Designing a nanobody against MLP-like protein 423

The nanobody in this study covers a patch of beta sheet on MLP-like protein 423 from Arabidopsis thaliana, where leucine and isoleucine side chains lie beside small residues such as alanine and glycine. All the structures and binding effects described here come from computation, not from experiment.

The target sequence is: MGLSGVLHVEVEVKSPAEKFWVALGDGINLFPKAFPNDYKTIQVLAGDGNAPGSIRLITYGEGSPLVKISAERIEAVDLENKSMSYSIIGGEMLEYYKTFKGTITVIPKDGGSLLKWSGEFEKTAHEIDDPHVIKDFAVKNFKEIDEYLLKQTSA

The starting nanobody is: EVQLVESGGGLVQPGGSLRLSCAASRFTFRKYRMYWVRQAPGKGLEWVSEIITIIDETKYPDSVKGRFTISRDNAKNTLYLQMNSLRPEDTAVYYCAAAEAGIDASPNLDLLLYRGQGTLVTVSS

The predicted pose of the binder on its target:
């Protein structure tokens, strides 16, 4: 019917929400260092890289099932509710999706945190699959961040 | 090895137009900021246009804004500079150049990674 849609996923993790949120906020530095198979580099094209309006250039690693590079704009950051959103504004993914906006929210829970991710999209054509590969990559990243954070605490 | 080869220069009357081309090989434009820079006789290098290719954003100094347009054709791996309303002070050797996508080389052209051999534009009556 329509070309637009939304994907949702929730992931339970063991790390406290404050630690998880801080790690997400340091993603430009942390992700290529800690997860080089997924992220080769993350560079700032505009702004400081973290505030709304900032643009990041992401070069993915060999383990990524996605495209090789993308440009992403930070759309919103809500420090109080530990939520942020970003849009894909450049790269090969735009051949498949006219728009894509991801939102991550970190919610405190007993024994850890609940990560909510959503992806809002509009396809370029009806035969294009929904972006489950992007959703699955996000889930993988959340689990890897959690493992990284737990190792830092236990050591 | 990355190669950038400029063409399209020549002699043109003031007020005229020229279109420069830059053929690129052995690299993908989307990984770079692409530039046109020029060097007038007896002067240093000056940037005259920039494109951040992955997001199609362009930038120009005031001296050429409204007269020059940078563009590209990804299928042909070719960069262009359309120059309109040319003036004698636009006389220069024009170079196609590249910097890493995350590096704005316009305030410091030493940050350019690659530069071609250049093409001469002479604006004279």

Residues are numbered sequentially along each chain, without an antibody numbering scheme. In the starting model, the nanobody's first binding loop, CDR1, rests Arg30 against target Ile69, while its Arg33 hydrogen bonds to the backbone of target Leu45. In CDR2, Ile52 meets target Leu45, Ile55 meets target Ile89, and Ile54 sits among target Leu57, Ile69, Ser70, Ala71, Gly90 and Gly91. CDR3 only brushes the surface.

Each round makes replacements in the working design, the best nanobody so far, and is ranked against it.

1. What happens with R30L and K31F in CDR1, I54S in CDR2 and G102W in CDR3? The design ranks far lower, and the start is kept. No reliable pose emerges, so the new contacts are unknown. Serine is small and polar, probably a poor substitute for isoleucine against target Leu57 and Ile69, but any of the four replacements could contribute.

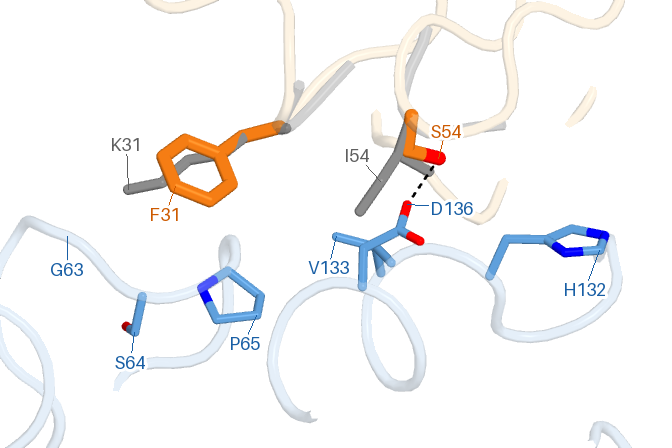
I54S and K31F, with the old binder laid onto the new pose, showing old side chains in gray, new ones in orange, and target residues including Pro65, His132 and Val133 in blue. The close-ups each come from a single predicted structure, whose polar contacts are dashed; a bond that most other predictions lack is treated as absent in the text.

2. How does I54Q fare alongside G102L? The pair ranks lower and is dropped. Glutamine brings a polar amide to a largely nonpolar site, while leucine adds bulk where glycine grazed target Gln43, Val44 and Leu45. Either could be responsible, since the nanobody's placement becomes uncertain.

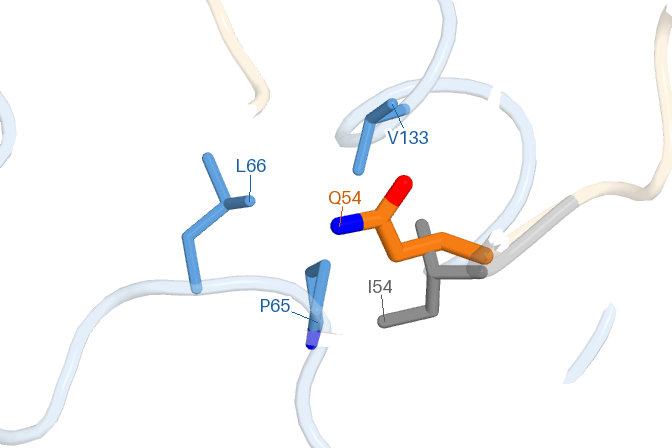
I54Q, with the old binder overlaid on the new pose, near target Pro65, Leu66 and Val133.

3. What does I52M do by itself in CDR2? It lowers the ranking, so isoleucine stays. The old side chain lies against target Leu45, whereas the variant has no dependable pose. Methionine is also hydrophobic but is longer and more flexible, which suggests that shape matters here.

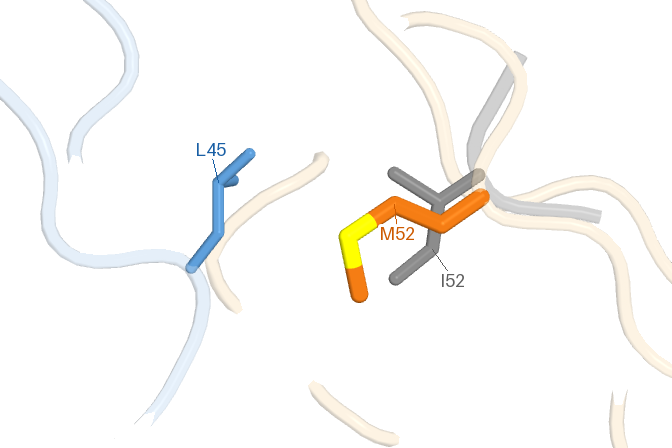
I52M beside target Leu45.

4. What about R30K and R33S in CDR1, with A101Y and G102F in CDR3? This combination ranks lower and is set aside. Serine probably cannot reach the target Leu45 backbone as arginine did, and two aromatic rings may crowd a spot that small residues only skimmed. Without a trustworthy pose, both ideas remain inferences.

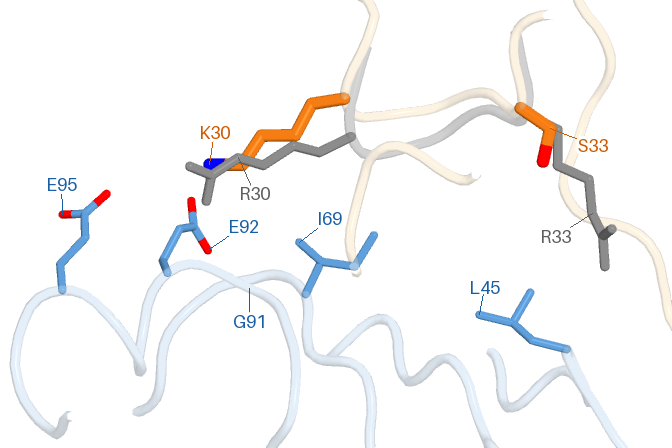
R30K and R33S with target Leu45, Ile69, Glu92 and Glu95.

5. Where do F29S in CDR1 and T53I and E57D in CDR2 leave the design? It ranks higher, and all three enter the working design. None of these positions touches the target steadily, before or after, so their contacts do not explain the gain. They may influence how the loops present neighboring residues.

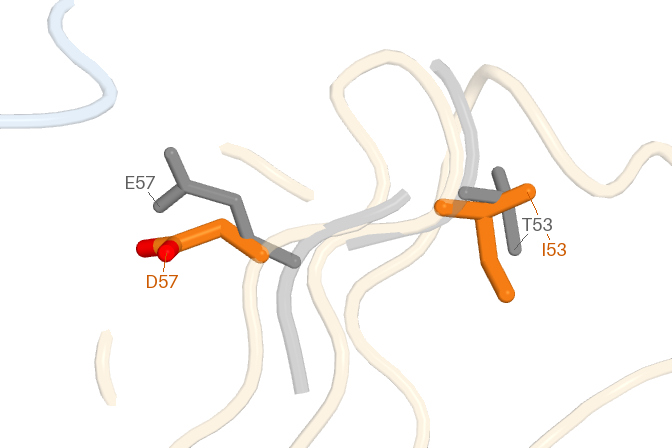
E57D and T53I, with no target residue close enough to draw.

6. How do R30G and the CDR3 replacements E100N, I103H and L112F compare? The ranking is about level, and they are not adopted. Binder Arg30, which now also forms a salt bridge to target Glu95, gives way to a glycine that just brushes target Leu57 and Ile69. Binder Asn100 turns a faint contact with target Gln43 into a hydrogen bond, perhaps offsetting that loss. The other two positions make no steady contact.

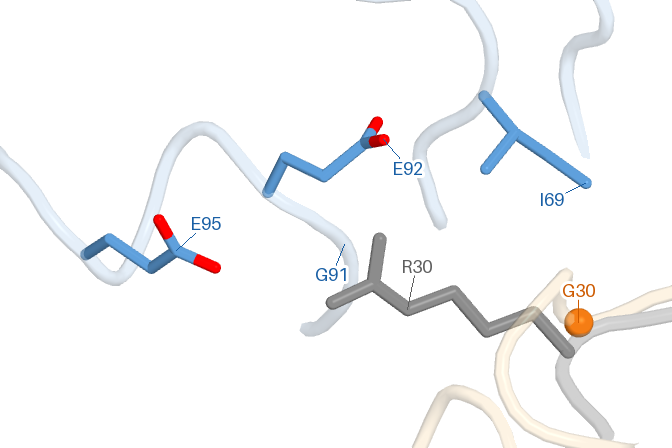
R30G with target Ile69, Gly91, Glu92 and Glu95.

7. What follows from R33M, I54N and G102Y together? The design ranks far lower and is discarded, with no clear position on the target. Methionine's side chain cannot donate arginine's hydrogen bond to target Leu45, and asparagine is polar where isoleucine made broad nonpolar contact. Both are plausible costs, as is tyrosine's bulk.

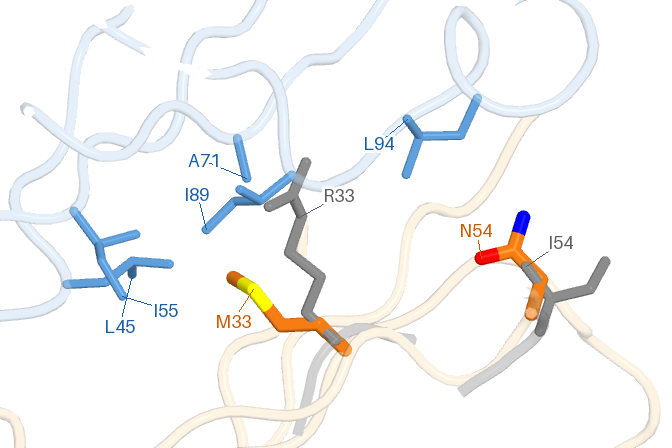
I54N and R33M, with the old binder overlaid on the new pose, near target Leu45, Ala71 and Ile89.

8. How does the set R30T, I52M, I55E and A101L rank? Lower, so the working design stands. Binder Ile55 lay against the target's own Ile55 and Ile89, an unlikely home for glutamate's charge. The set also gives up the arginine that paired with target Glu95 and repeats the methionine of round 3. Its pose is too uncertain to reveal new contacts.

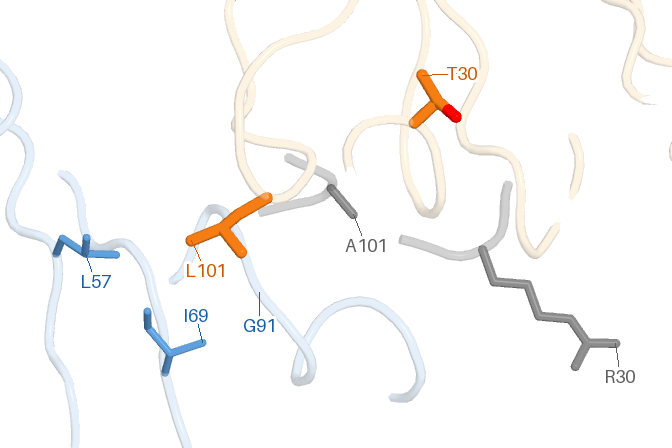
A101L and R30T, with the old binder overlaid on the new pose, near target Leu57, Ile69 and Gly91.

9. What is the effect of G102W alone? It ranks lower, and glycine is retained. Glycine lightly touches target Gln43, Val44 and Leu45, while tryptophan leaves the complex unresolved. A light contact need not mean there is room to fill: the loop may pass too close for a large ring, or need glycine's backbone flexibility.

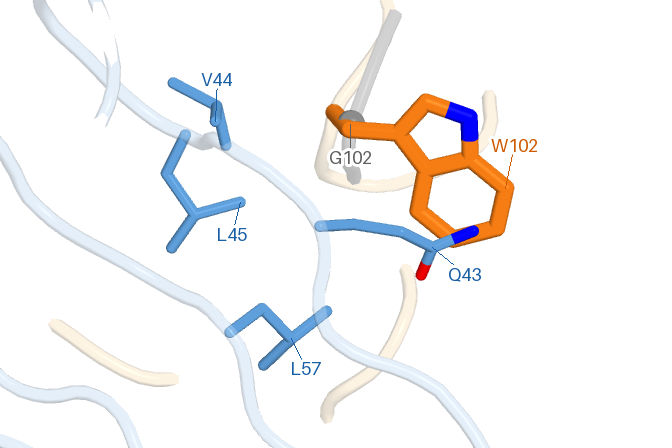
G102W with target Gln43, Val44, Leu45 and Leu57.

10. And I54F alone? The design ranks far lower, so isoleucine remains. Its fit between target Leu57, Ile69 and the small residues nearby gives way to an unreliable pose. Phenylalanine is amply hydrophobic, so the likely problem is a broad, rigid ring in a space suited to a compact, branched side chain.

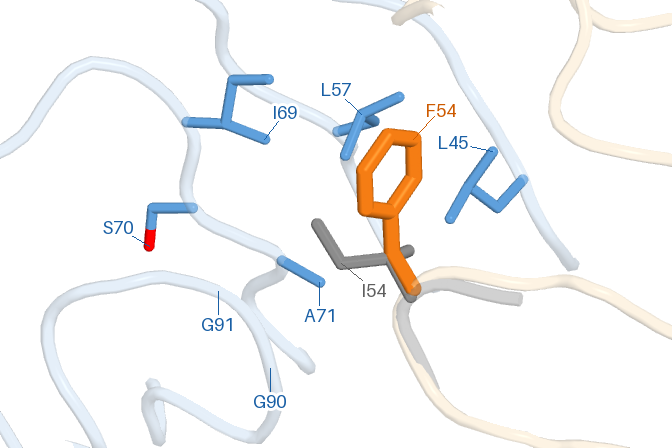
I54F among target Leu57, Ile69, Ala71, Gly90 and Gly91.

11. What does R30L do on its own? It ranks higher and joins the working design. Leucine keeps the contact with target Ile69 while giving up the salt bridge to target Glu95. Exposed salt bridges often contribute little because water competes for both charges, so in this setting a nonpolar partner for that isoleucine may be worth more.

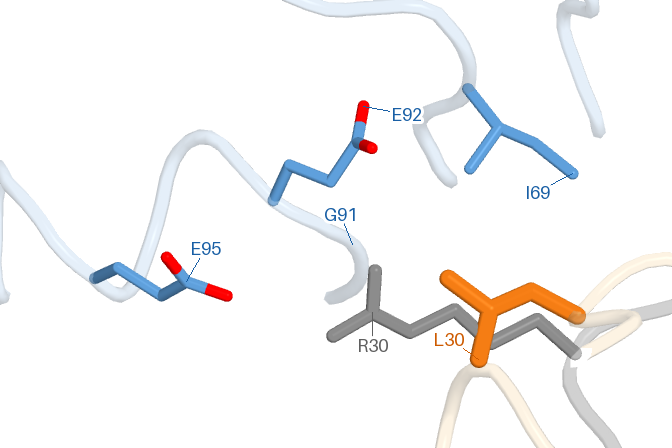
R30L with target Ile69, Gly91, Glu92 and Glu95.

12. What comes of K31N, D56N, E100D and L112F, spread across all three loops? The ranking hardly moves, and none is kept. Binder position 31 still grazes target Ile69, position 100 loses a hydrogen bond to target Gln43, and the other two lack steady contacts. Elsewhere, binder Leu30 gains contact with target Gly91, while binder Arg33 and Ile52 lose their hold on target Leu45. These shifts do not readily explain the tie.

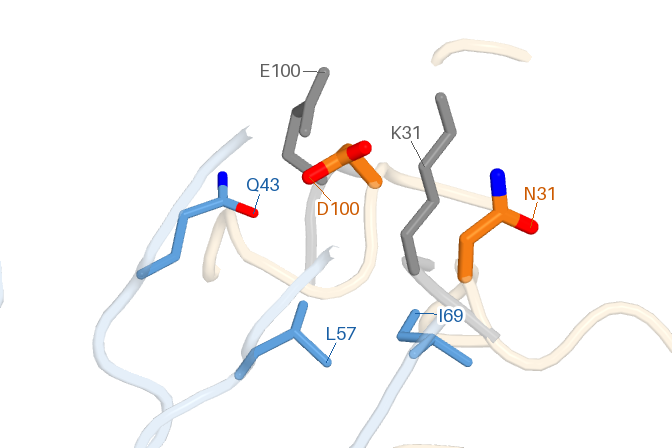
K31N and E100D with target Gln43, Leu57 and Ile69.

13. How do L30T and I52L perform as a pair? They rank far lower and are rejected. The old side chains met target Ile69 and Leu45, respectively, and the new ones cannot be placed with confidence. Threonine offers less nonpolar surface, and leucine branches at a different carbon from isoleucine, so either might disturb the fit.

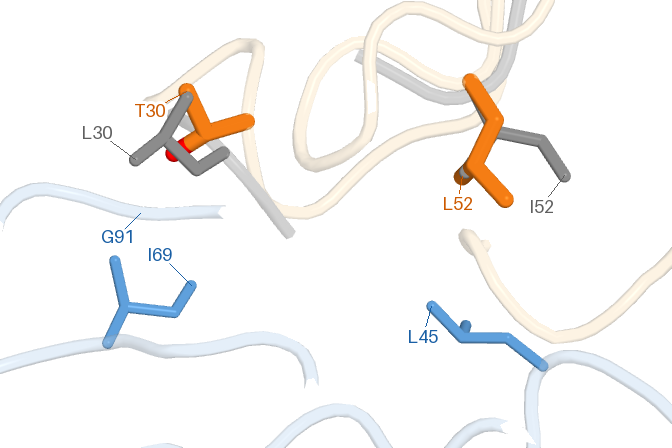
L30T and I52L with target Leu45, Ile69 and Gly91.

14. What if I54F comes with K31M and G102I? The result ranks far lower and is not carried forward. Binder Lys31 and Gly102 made only glancing contacts, and the variant has no convincing pose. Phenylalanine was costly alone in round 10, and the extra hydrophobic side chains apparently do not compensate.

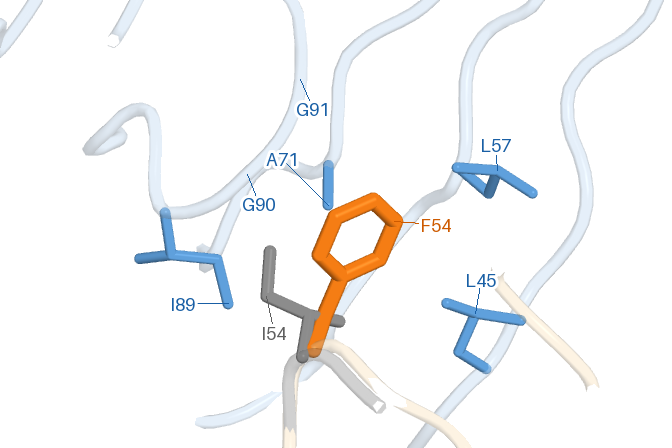
I54F, with the old binder overlaid on the new pose, near target Leu45, Leu57, Ala71 and Ile89.

15. Where do I54H, I55S, A101R and G102D place the design? Far lower, leaving the working design unchanged. Two isoleucines that covered target Leu57, Ile69 and Ile89 become polar, and two small residues near target Leu45 become charged. No firm pose is predicted, perhaps because burying such groups against a greasy surface strips away their water without supplying new partners.

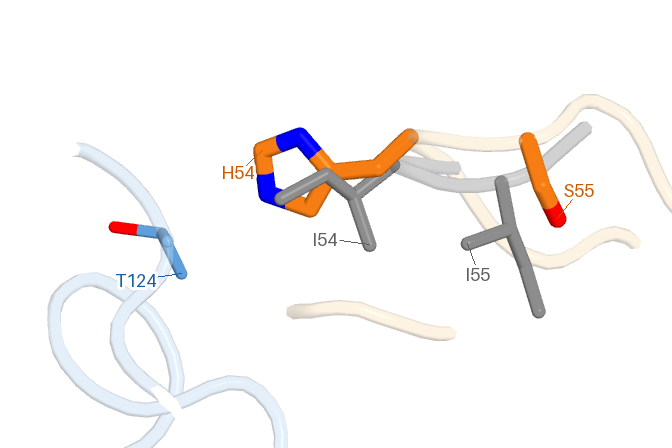
I54H and I55S, with the old binder overlaid on the new pose, near target Thr124.

16. What do S106R and P107D do farther along CDR3? The design ranks slightly higher, and both are kept. Neither position contacts the target steadily in either version, and binder Arg33 loses its hydrogen bond to target Leu45. The contacts therefore leave this small gain unexplained.

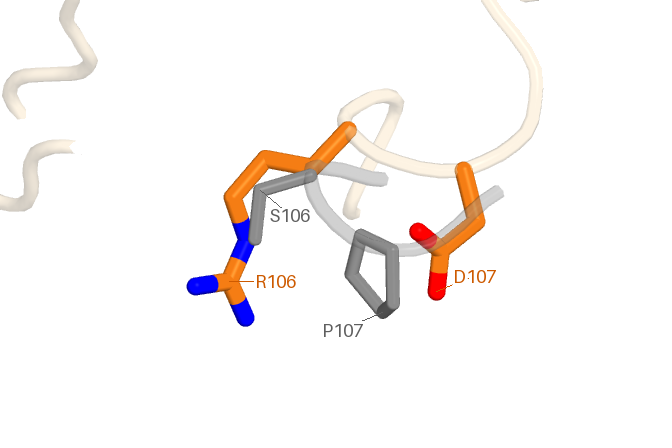
S106R and P107D, with no target residue close enough to draw.

17. How does the design respond to I54L, I55F and G102E? It ranks far lower, and all three are dropped. The CDR2 replacements stay hydrophobic but reshape side chains that lay against target Leu57, Ile69 and Ile89, while glutamate puts a charge where glycine skimmed target Leu45. With the pose in doubt, shape and charge are both possible causes.

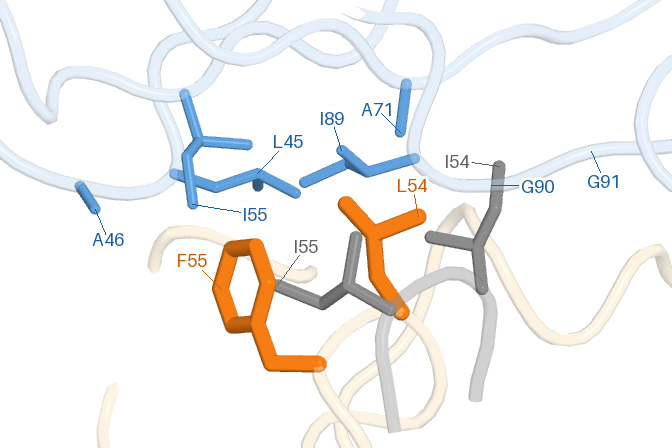
I54L and I55F with target Leu45, Ile55, Ala71 and Ile89.

18. What about T28D and L30R in CDR1, with A99G and A105S in CDR3? This set ranks higher and becomes the working design. Binder Leu30 touched target Ile69 and Glu92; arginine keeps the first contact and turns the second into a salt bridge. Binder Lys31 also settles against target Ile69, and binder Arg33 regains its hydrogen bond. The other three replacements make no steady contact but may help indirectly, so arginine cannot take sole credit.

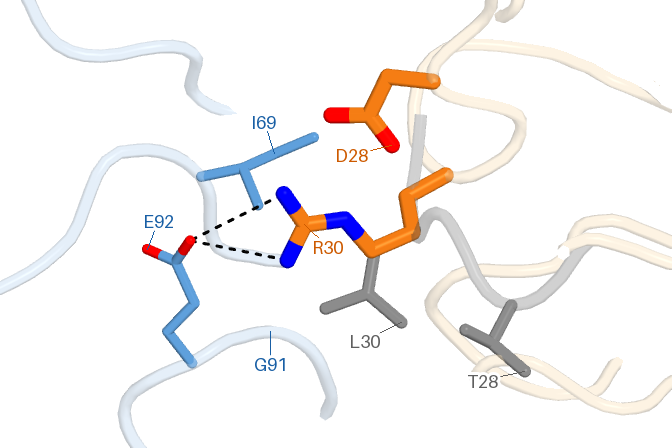
L30R and T28D with target Ile69, Gly91 and Glu92.

19. What happens when R30L is now paired with D107G? The design ranks far lower, loses its well-defined pose and is not kept. Leucine cannot form the salt bridge to target Glu92, and glycine may loosen CDR3, although binder Asp107 had no steady contact. Since R30L helped in round 11, the drop probably reflects D107G, the changed surrounding sequence, or both.

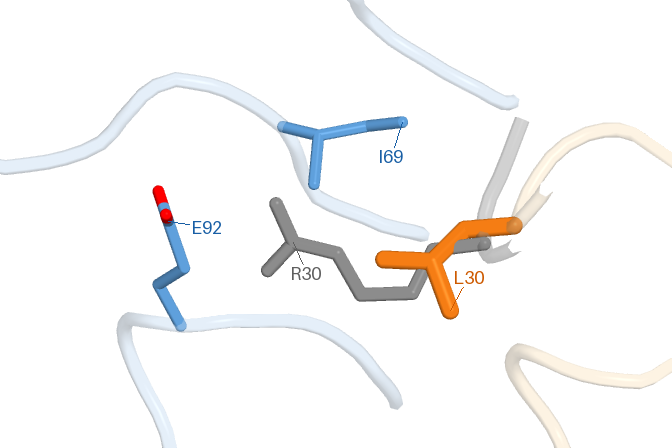
R30L with target Ile69 and Glu92.

The best design is the one from round 18, which ranks far higher than the start and has a moderately confident predicted interface. It carries T28D, F29S, T53I, E57D, A99G, A105S, S106R and P107D, with position 30 back at arginine.

Its sequence is: EVQLVESGGGLVQPGGSLRLSCAASRFDSRKYRMYWVRQAPGKGLEWVSEIIIIIDDTKYPDSVKGRFTISRDNAKNTLYLQMNSLRPEDTAVYYCAAGEAGIDSRDNLDLLLYRGQGTLVTVSS

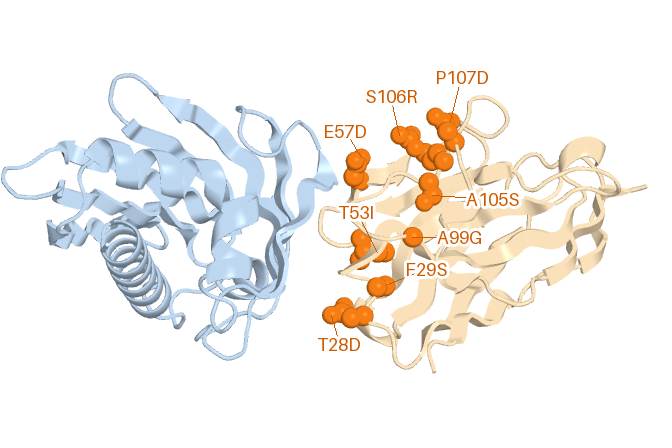
The whole final complex, with the target in pale blue, the binder in pale orange and side chains that differ from the start as orange spheres.

So what does this target want from a binder? The predictions favor compact, branched hydrophobic side chains in CDR2: Ile54 in the site around target Leu57, Ile69 and Ala71, Ile52 on target Leu45, and Ile55 on target Ile89. Single replacements support the first two choices, while binder Ile55 changes only alongside other positions.

In CDR1, they favor Arg33 as a hydrogen bond donor to the target Leu45 backbone, with Lys31 and a side chain at position 30 lying against target Ile69. Leucine or arginine can serve at position 30, depending on the rest of the sequence, and arginine can also pair with target Glu92. Every lasting replacement lies at a position without steady target contact, so these supporting loop positions are worth exploring.

The predictions argue against polar or aromatic substitutes for the three contacting isoleucines, and against bulk or charge at binder Ala101 and Gly102, though much of that evidence comes from combined replacements. They favor keeping that part of CDR3 small and preserving the shape of the hydrophobic contact.